Engineer: The target is a DUF2147 domain-containing protein from Hyphomicrobiales: MRIHKTSARAALFGFATLAFACTGSALAQDVSGTWLRDTGASRVRFAKCGEAMCGMLAWLKDTNGPAKVGQRIFYDMKPSGAGKWSGSAFNPEDGKTYSGTMSLSGDILTTSGCVLGGMICRSVKWSRAN

The starting binder is an antibody Fv: VH: QVQLQESGPGLVKPSETLSLTCTVSGFSVSDDGWHWVRQAPGKGLEWLGVIDKSRETLYNTPFTSRLTISVDTSKNQFSLKLSSVTAADTAVYYCARMISSYADHWGQGTLVTVSS VL: EIVLTQSPDFQSVTPKEKVTITCRASQSVVSKLHWYQQKPDQSPKLLIKHASTLQSGIPSRFSGSGSGTDFTLTINSLEAEDAATYYCQQSDDYSITFGQGTKLEIK

Predicted structure:
């Protein structure tokens, strides 16, 4: 009598197929590294901070203002969709913390600081820097 | 369905306060954002400001010292007060509902003339 | 403040022709650019949101495109009722601004 639990082992192959499909969707995008603002006026470095991403000023063209290199600008940026994060953004120029979002599309990172519960936002584009 | 209707005086004297009310039907004024936009005769659209569901406001820069937007939830209304008006404030005034940051519903507009 | 410059200021067009209206922003607004139609003595009406998303109830002859600083509203087969003034509006700043408007007349 065959160990006809071959069909049970075929079910195990189905499990392996599902595991492979899930892997592809989870690791598509990574914002870690240094990014140059579209104006050229600053660079921000994103790195893990606990289970989230945080962004710190890595370089400033003008060092005479209230913004300082090493200052954390983006806080607690957690995934909120494919290629999207939400958290908090601090603006050294006015001393206010905004609702922060960011999205990655190709080589362009877009970050936003929002007020009024996300109703009105101002966006900044960044290109990956080395 | 959402409907908005502006009301208030059509004539205001210089240096006085322009006061308008927008009555909201088919939706609660306690939700979303509520905007005022104006259009001088023959001119384009000018955003004045917004009040959100938390009653926080944001005003266009030229109006920050003269503009007040407020909400009356018991009447399902929001209001505009613009102080120290001049002839340059003559316009059709629109109230609008904005979801996110575009206006999907507009009032019919009311002309306010600033004249002696 | 983000300035939106529309082109042309006005245009006289023949029905069934394709019409293109442009909106240029003084700085990137990403895709936070919206289009409105205003017929004489009427309130503005939303046509396109987020650069390219057609508002519910708007005819498919209207379409929008662009991102960053350069945006286009297209009317593929103009109808007589499309005679109106068209405005772009940006929402990527704490001050919302509109373009100066483009008036379309039907010949």
């Amino acid at each position: 009598m065959r160990i006809h639990k071959t069909s049970a082992r075929a079910a195990l192959f189905g499990f392996a197929t599902l595991a492979f499909a899930c892997t592809g969707s989870a690791l598509a995008q990574d914002v870690s590294g240094t990014w140059l603002r579209d104006t050229g006026a600053s660079r921000v470095r994103f790195a893990k901070c606990g289970e989230a991403m945080c962004g710190m000023l890595a370089w400033l063209k003008d060092t005479n203002g209230p913004a300082k290199v090493g200052q954390r600008i983006f806080y607690d940026m957690k995934p909120s969709g494919a290629g999207k994060w939400s958290g908090s953004a601090f603006n050294p120029e006015d001393g206010k913390t905004y609702s922060g979002t960011m999205s990655l599309s190709g080589d362009i990172l877009t970050t936003s600081g929002c007020v009024l519960g996300g109703m009105i936002c101002r966006s900044v584009k960044w290109s990956r820097a080395n | 369905q959402v409907q908005l209707q502006e009301s208030g005086p059509g004539l205001v004297k210089p240096s006085e306060t322009l006061s308008l009310t927008c009555t909201v039907s088919g939706f609660s004024v306690s939700d979303d954002g509520w905007h005022w936009v104006r259009q001088a005769p023959g001119k384009g659209l000018e955003w004045l400001g917004v009040i959100d569901k938390s009653r926080e406001t944001l005003y266009n820069t030229p109006f920050t010292s003269r503009l007040t937007i407020s909400v009356d939830t018991s009447k399902n209304q929001f209001s505009l007060k613009l102080s120290s008006v001049t002839a340059a404030d003559t316009a059709v005034y629109y109230c609008a509902r904005m979801i996110s940051s575009y206006a999907d519903h507009w009032g019919q507009g009311t002309l306010v003339t600033v004249s002696s | 403040e983000i300035v939106l410059t529309q082109s042309p200021d006005f245009q006289s067009v023949t029905p069934k022709e394709k019409v293109t209206i442009t909106c240029r922003a003084s700085q990137s607004v990403v895709s936070k650019l919206h289009w409105y139609q205003q017929k004489p003595d009427q309130s503005p009406k939303l046509l396109i949101k987020h650069a390219s998303t057609l508002q519910s109830g708007i005819p498919s002859r209207f379409s929008g495109s662009g991102s960053g600083t350069d945006f286009t509203l297209t009317i593929n087969s103009l109808e007589a009722e499309d005679a109106a003034t068209y405005y772009c509006q940006q929402s990527d700043d704490y001050s919302i601004t509109f373009g100066q408007g483009t008036k379309l007349e039907i010949k």

Where do they meet?

Analyst: Mostly along the target's strands. All structures and outcomes here are computed predictions, not measurements. Numbering is sequential along each chain, and binder residues are marked VH or VL.

In CDR-L3, VL Asp92 hydrogen-bonds to target Ser123, and VL Asp93 forms a salt bridge with target Arg122. VL Tyr94 lies against target Tyr98, Val115, Ile120, Cys121 and Arg122. From CDR-L1, VL Val30 meets target Lys125 and VL Lys32 hydrogen-bonds to target Ser123. From CDR-H2, VH Asp52 and VH Leu58 touch Leu116 in a target loop.

Engineer: Is binding enhanced by VL Tyr94Arg?

Analyst: No, predicted binding is greatly diminished. The tyrosine rests on a largely hydrophobic patch and hydrogen-bonds to the backbone of target Gly113. With arginine, no reliable pose emerges. A flexible, charged side chain is probably a poor substitute for the ring.

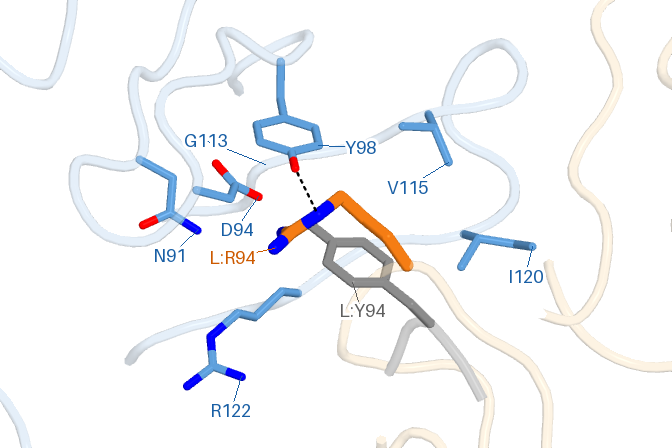
VL Tyr94Arg, with the old side chain gray, the new one orange, and target residues including Tyr98, Gly113 and Val115 blue. The close-ups each come from a single predicted structure, whose polar contacts are dashed; the description keeps to bonds found in a majority of the models.

Engineer: Would VL Asp93Glu tighten or loosen the grip on the target?

Analyst: Loosen it considerably, by prediction. Besides its salt bridge, the aspartate pairs backbone to backbone with target Cys121. Glutamate keeps the charge, yet the complex becomes uncertain. Its extra methylene may spoil the fit, which suggests that charge alone is not enough.

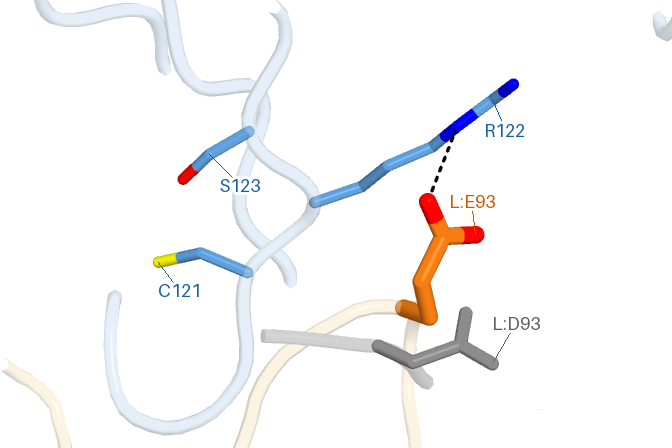
VL Asp93Glu beside target Cys121, Arg122 and Ser123.

Engineer: Do VH His35Leu and VL Asp93Tyr together make a better or a worse binder?

Analyst: A worse binder is predicted. VH His35, in CDR-H1, only grazes target Met119, while tyrosine at VL 93 removes the charge that pairs with target Arg122. That loss is a plausible cause, but the variant has no dependable pose and the mutations cannot be judged separately.

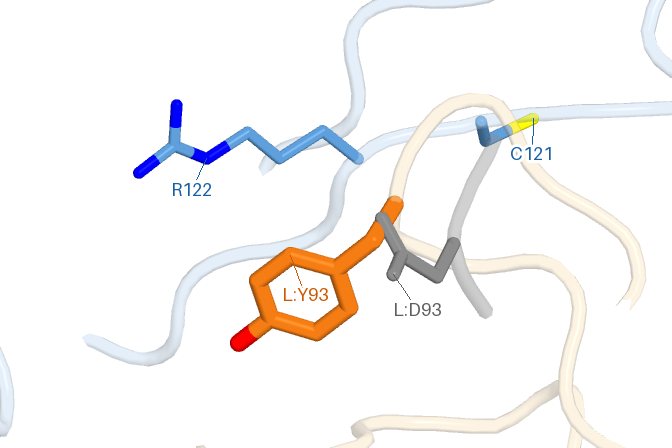
VL Asp93Tyr with target Cys121 and Arg122.

Engineer: Is binding preserved, improved or reduced following VH Ser101Phe with VL Asp92Pro?

Analyst: Sharply reduced, in the prediction. VL Asp92 hydrogen-bonds to both the backbone and side chain of target Ser123, and VH Ser101, in CDR-H3, brushes target Met119. Proline may distort CDR-L3, or phenylalanine may crowd the interface. The new arrangement is too uncertain to tell.

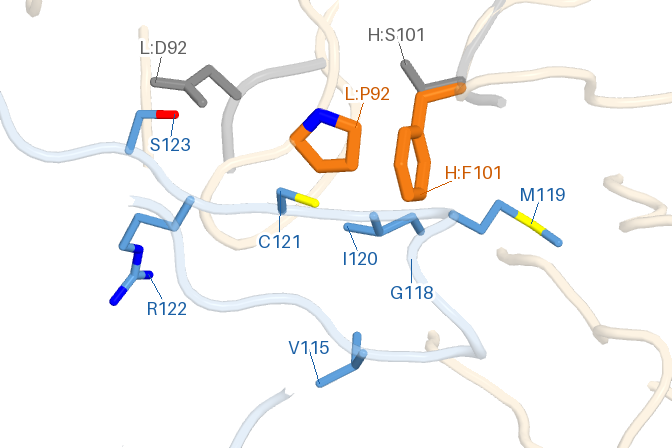
VL Asp92Pro and VH Ser101Phe laid onto the baseline's pose, with target residues including Met119, Arg122 and Ser123.

Engineer: Say whether VH Asp32Tyr hurts or helps.

Analyst: Neither, as modelled, so the start remains the baseline. This CDR-H1 aspartate only skims target Met119, and tyrosine finds no lasting partner. VL Tyr94 also loses contact with target Ile120, at no evident cost. VH 32 seems too peripheral for the ring to be useful.

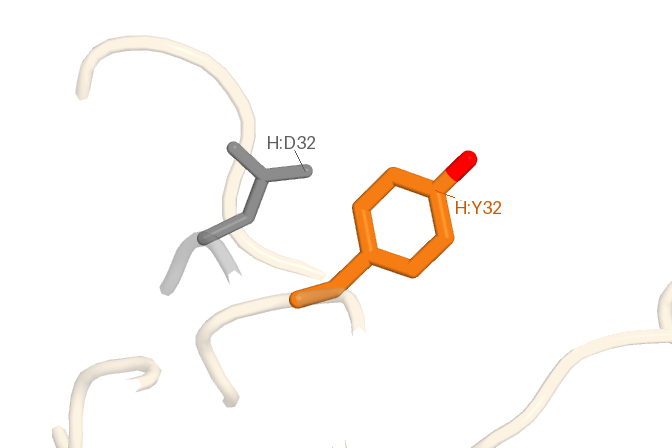
VH Asp32Tyr, with no target residue close enough to draw.

Engineer: Where does VH Asp52Gln land relative to the baseline?

Analyst: Below it in predicted binding. The aspartate sits against target Leu116, whereas the glutamine variant cannot be placed reliably. A longer side chain may fit poorly beside that loop.

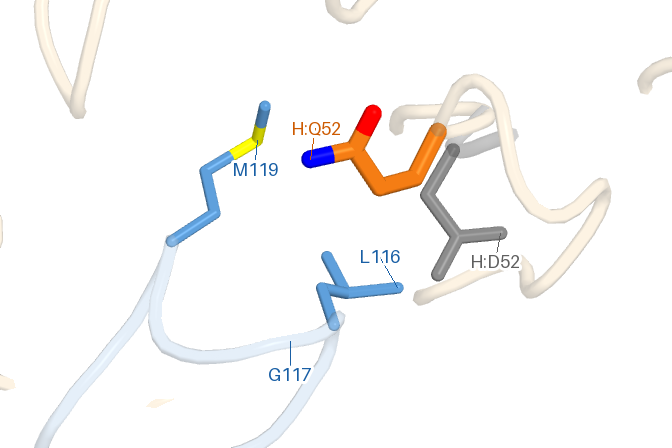
VH Asp52Gln near target Leu116, Gly117 and Met119.

Engineer: Is binding enhanced by VL Val30Leu?

Analyst: Yes, predicted binding is greatly enhanced, and this variant becomes the baseline. Valine touches target Lys125, and leucine keeps that contact while also reaching target Ser123. Its extra carbon probably lets it cover more of the strand without adding a polar group that needs a partner.

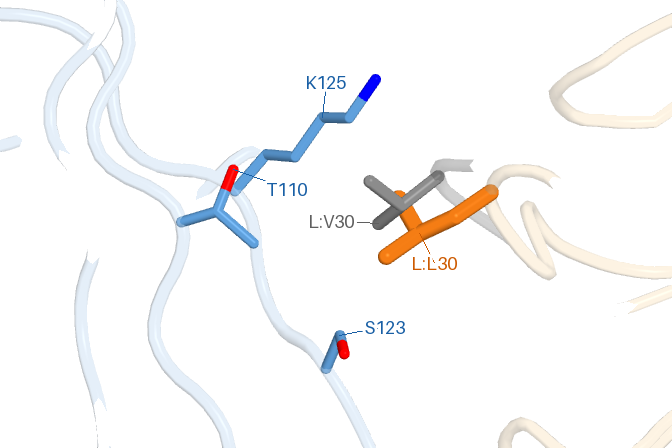
VL Val30Leu with target Thr110, Ser123 and Lys125.

Engineer: Would VL Asp92Asn tighten or loosen the grip?

Analyst: Tighten it markedly, by prediction, so it joins VL Leu30 in the baseline. Asparagine still lies against target Arg122 and Ser123 and bonds to the serine's backbone, but no longer to its side chain. Elsewhere, VL Lys32 regains its starting hydrogen bond to target Ser123, VH Asp52 touches target Met119, and VL Asp93 loses its backbone bond to target Cys121.

These trades do not clearly explain so large a gain. Possibly a neutral amide is easier to bury than a carboxylate of similar size.

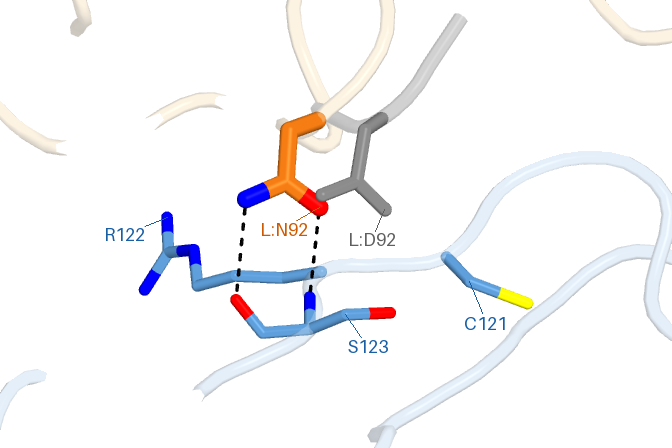
VL Asp92Asn beside target Cys121, Arg122 and Ser123.

Engineer: Do VH Met98Ala and VL Ile96Leu make a better or a worse binder?

Analyst: A better binder is predicted, and both are carried forward. VL Ile96, in CDR-L3, has no consistent contact, whereas leucine reaches target Ile120. VH 98, in CDR-H3, has no steady target partner as either residue. Meanwhile, VH Val50 comes against target Met119, and VH Ser100 hydrogen-bonds to that methionine's backbone. The leucine's shape may fit better, or the alanine may let CDR-H3 settle, but neither can take the credit alone.

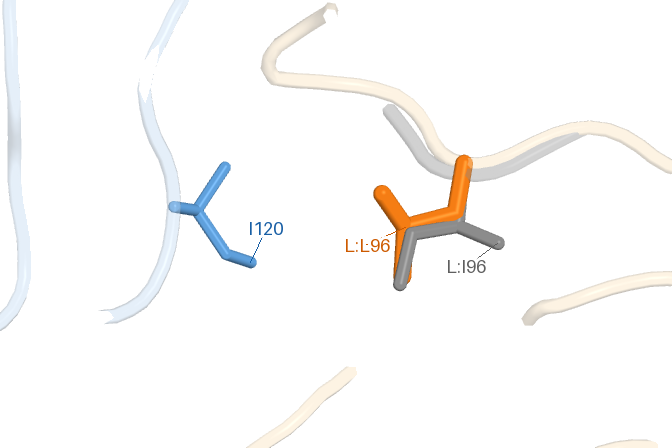
VL Ile96Leu with target Ile120.

Engineer: Is binding preserved, improved or reduced following VL Tyr94Gly?

Analyst: Heavily reduced, as computed. Glycine makes a backbone hydrogen bond with target Cys121 but gives up the ring's packing and the bond to target Gly113. The binder shifts: VH Leu58 meets target Val115, VH Val50 leaves target Met119, and VL Lys32 loses a bond to the backbone of target Cys121. The tyrosine appears to anchor the whole pose.

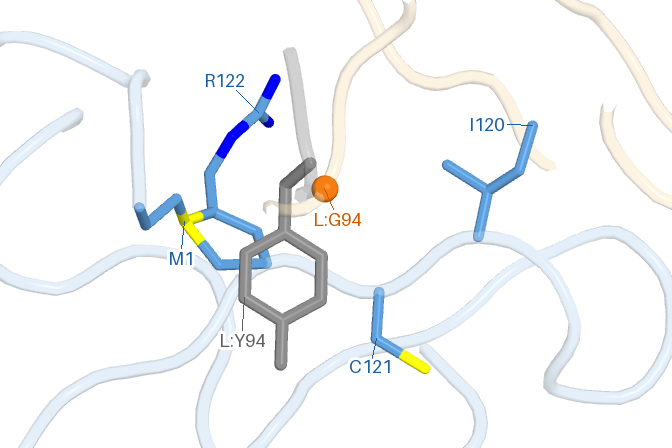
VL Tyr94Gly, with the old binder laid onto the new pose, near target Ile120, Cys121 and Arg122.

Engineer: Say whether VH Asp52Ser hurts or helps.

Analyst: Neither, in the prediction, and the baseline keeps aspartate. Serine holds the contact with target Leu116, which VH Glu56 now touches too. Taken with the glutamine variant, this suggests that a short side chain matters more here than a negative charge, though the baselines differ.

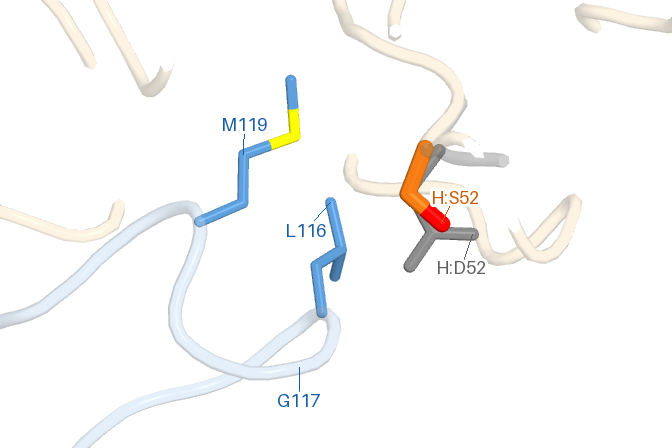
VH Asp52Ser near target Leu116, Gly117 and Met119.

Engineer: Where does VL Tyr94Arg land when made on the current baseline?

Analyst: Far below it in predicted binding. This time there is a pose to inspect. Arginine touches target Tyr98 and Val115, hydrogen-bonds to that tyrosine and forms a salt bridge with target Asp94. But it sits near the like charge of target Lys96 and loses the ring's contacts with target Gly113, Cys121 and Arg122. VH Leu58 also leaves target Ile120. The new salt bridge apparently cannot offset the lost fit and likely repulsion.

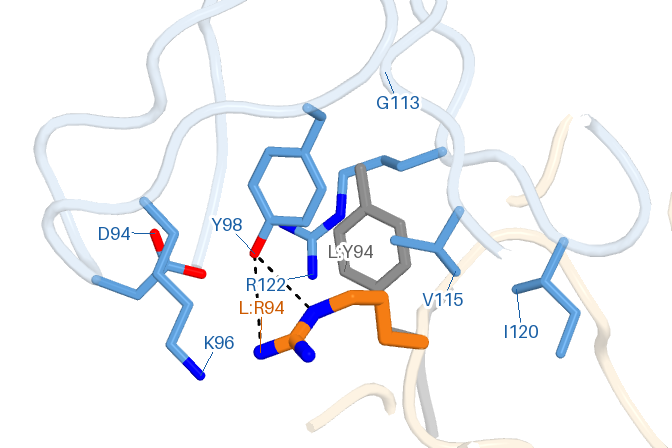
VL Tyr94Arg among target residues including Asp94, Lys96, Tyr98 and Val115.

Engineer: Is binding enhanced by VH Ser100Asn?

Analyst: No, predicted binding is essentially unaltered, so serine stays. This CDR-H3 serine hydrogen-bonds to the backbone of target Met119, while asparagine makes only glancing contact with that residue. The bond seems dispensable, perhaps because water can replace it.

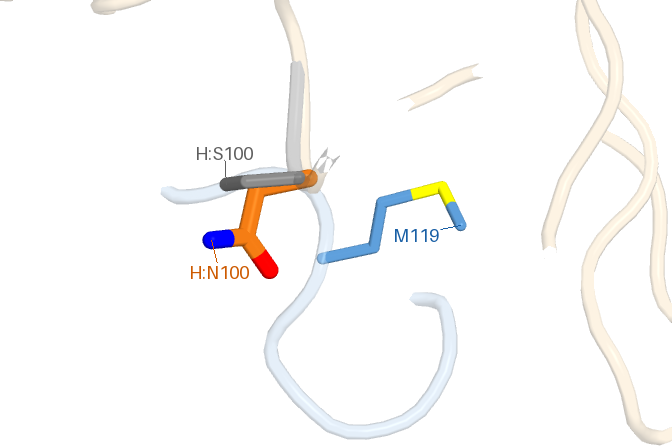
VH Ser100Asn, with the old binder laid onto the new pose, beside target Met119.

Engineer: Would VH Ser101Met tighten or loosen the grip?

Analyst: Loosen it substantially, as modelled. Serine lightly touches target Met119 and Ile120, and methionine presses against both. VL Tyr94 also gains contact with target Ile120, while VH Ser100 loses its bond to target Met119. The contacts alone do not explain the drop, since VH Ser100Asn loses that bond harmlessly. Crowding of CDR-H3 is possible, and would also fit the variant containing VH Ser101Phe.

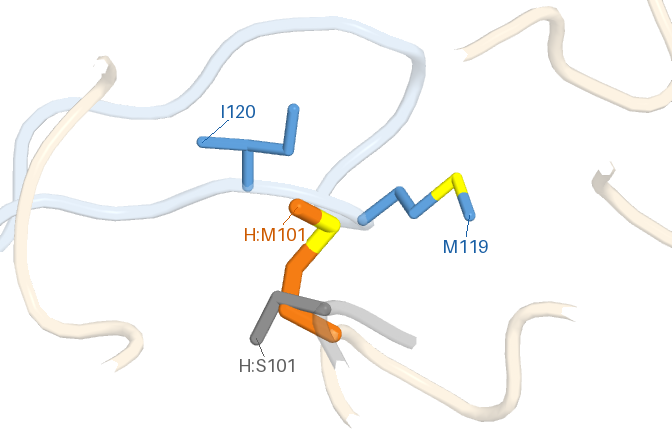
VH Ser101Met with target Met119 and Ile120.

Engineer: Which design ranks best overall?

Analyst: The one combining VL Val30Leu, VL Asp92Asn, VL Ile96Leu and VH Met98Ala. It is predicted to bind far better than the start, with a confidently modelled interface.

Its sequence is: VH: QVQLQESGPGLVKPSETLSLTCTVSGFSVSDDGWHWVRQAPGKGLEWLGVIDKSRETLYNTPFTSRLTISVDTSKNQFSLKLSSVTAADTAVYYCARAISSYADHWGQGTLVTVSS VL: EIVLTQSPDFQSVTPKEKVTITCRASQSVLSKLHWYQQKPDQSPKLLIKHASTLQSGIPSRFSGSGSGTDFTLTINSLEAEDAATYYCQQSNDYSLTFGQGTKLEIK

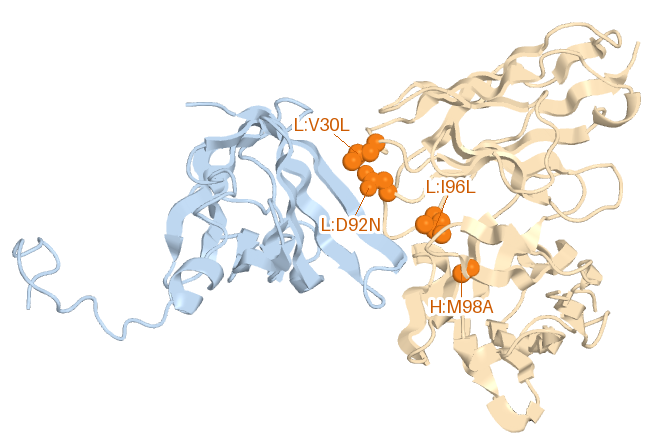
The whole final complex, with the target pale blue, the binder pale orange and side chains that differ from the start as orange spheres.

Engineer: What does this target want from a binder?

Analyst: The predictions favor an interface carried by CDR-L3 and CDR-L1 along the target's strands. They favor tyrosine at VL 94, over target Tyr98 and Val115, and aspartate at VL 93, paired with target Arg122. They prefer neutral asparagine at VL 92, by target Ser123, and leucine at VL 30, spanning target Ser123 and Lys125. Leucine at VL 96, against target Ile120, is supported only together with alanine at VH 98.

Around target Leu116 and Met119, they favor short side chains: aspartate or serine at VH 52 and serine at VH 101. VH 32 and VH 100 tolerate the mutations tried. The predictions argue against arginine or glycine at VL 94, a longer residue at VL 93 or VH 52, and bulk at VH 101, even where it adds contact. Proline at VL 92 is suspect too, though never assessed alone.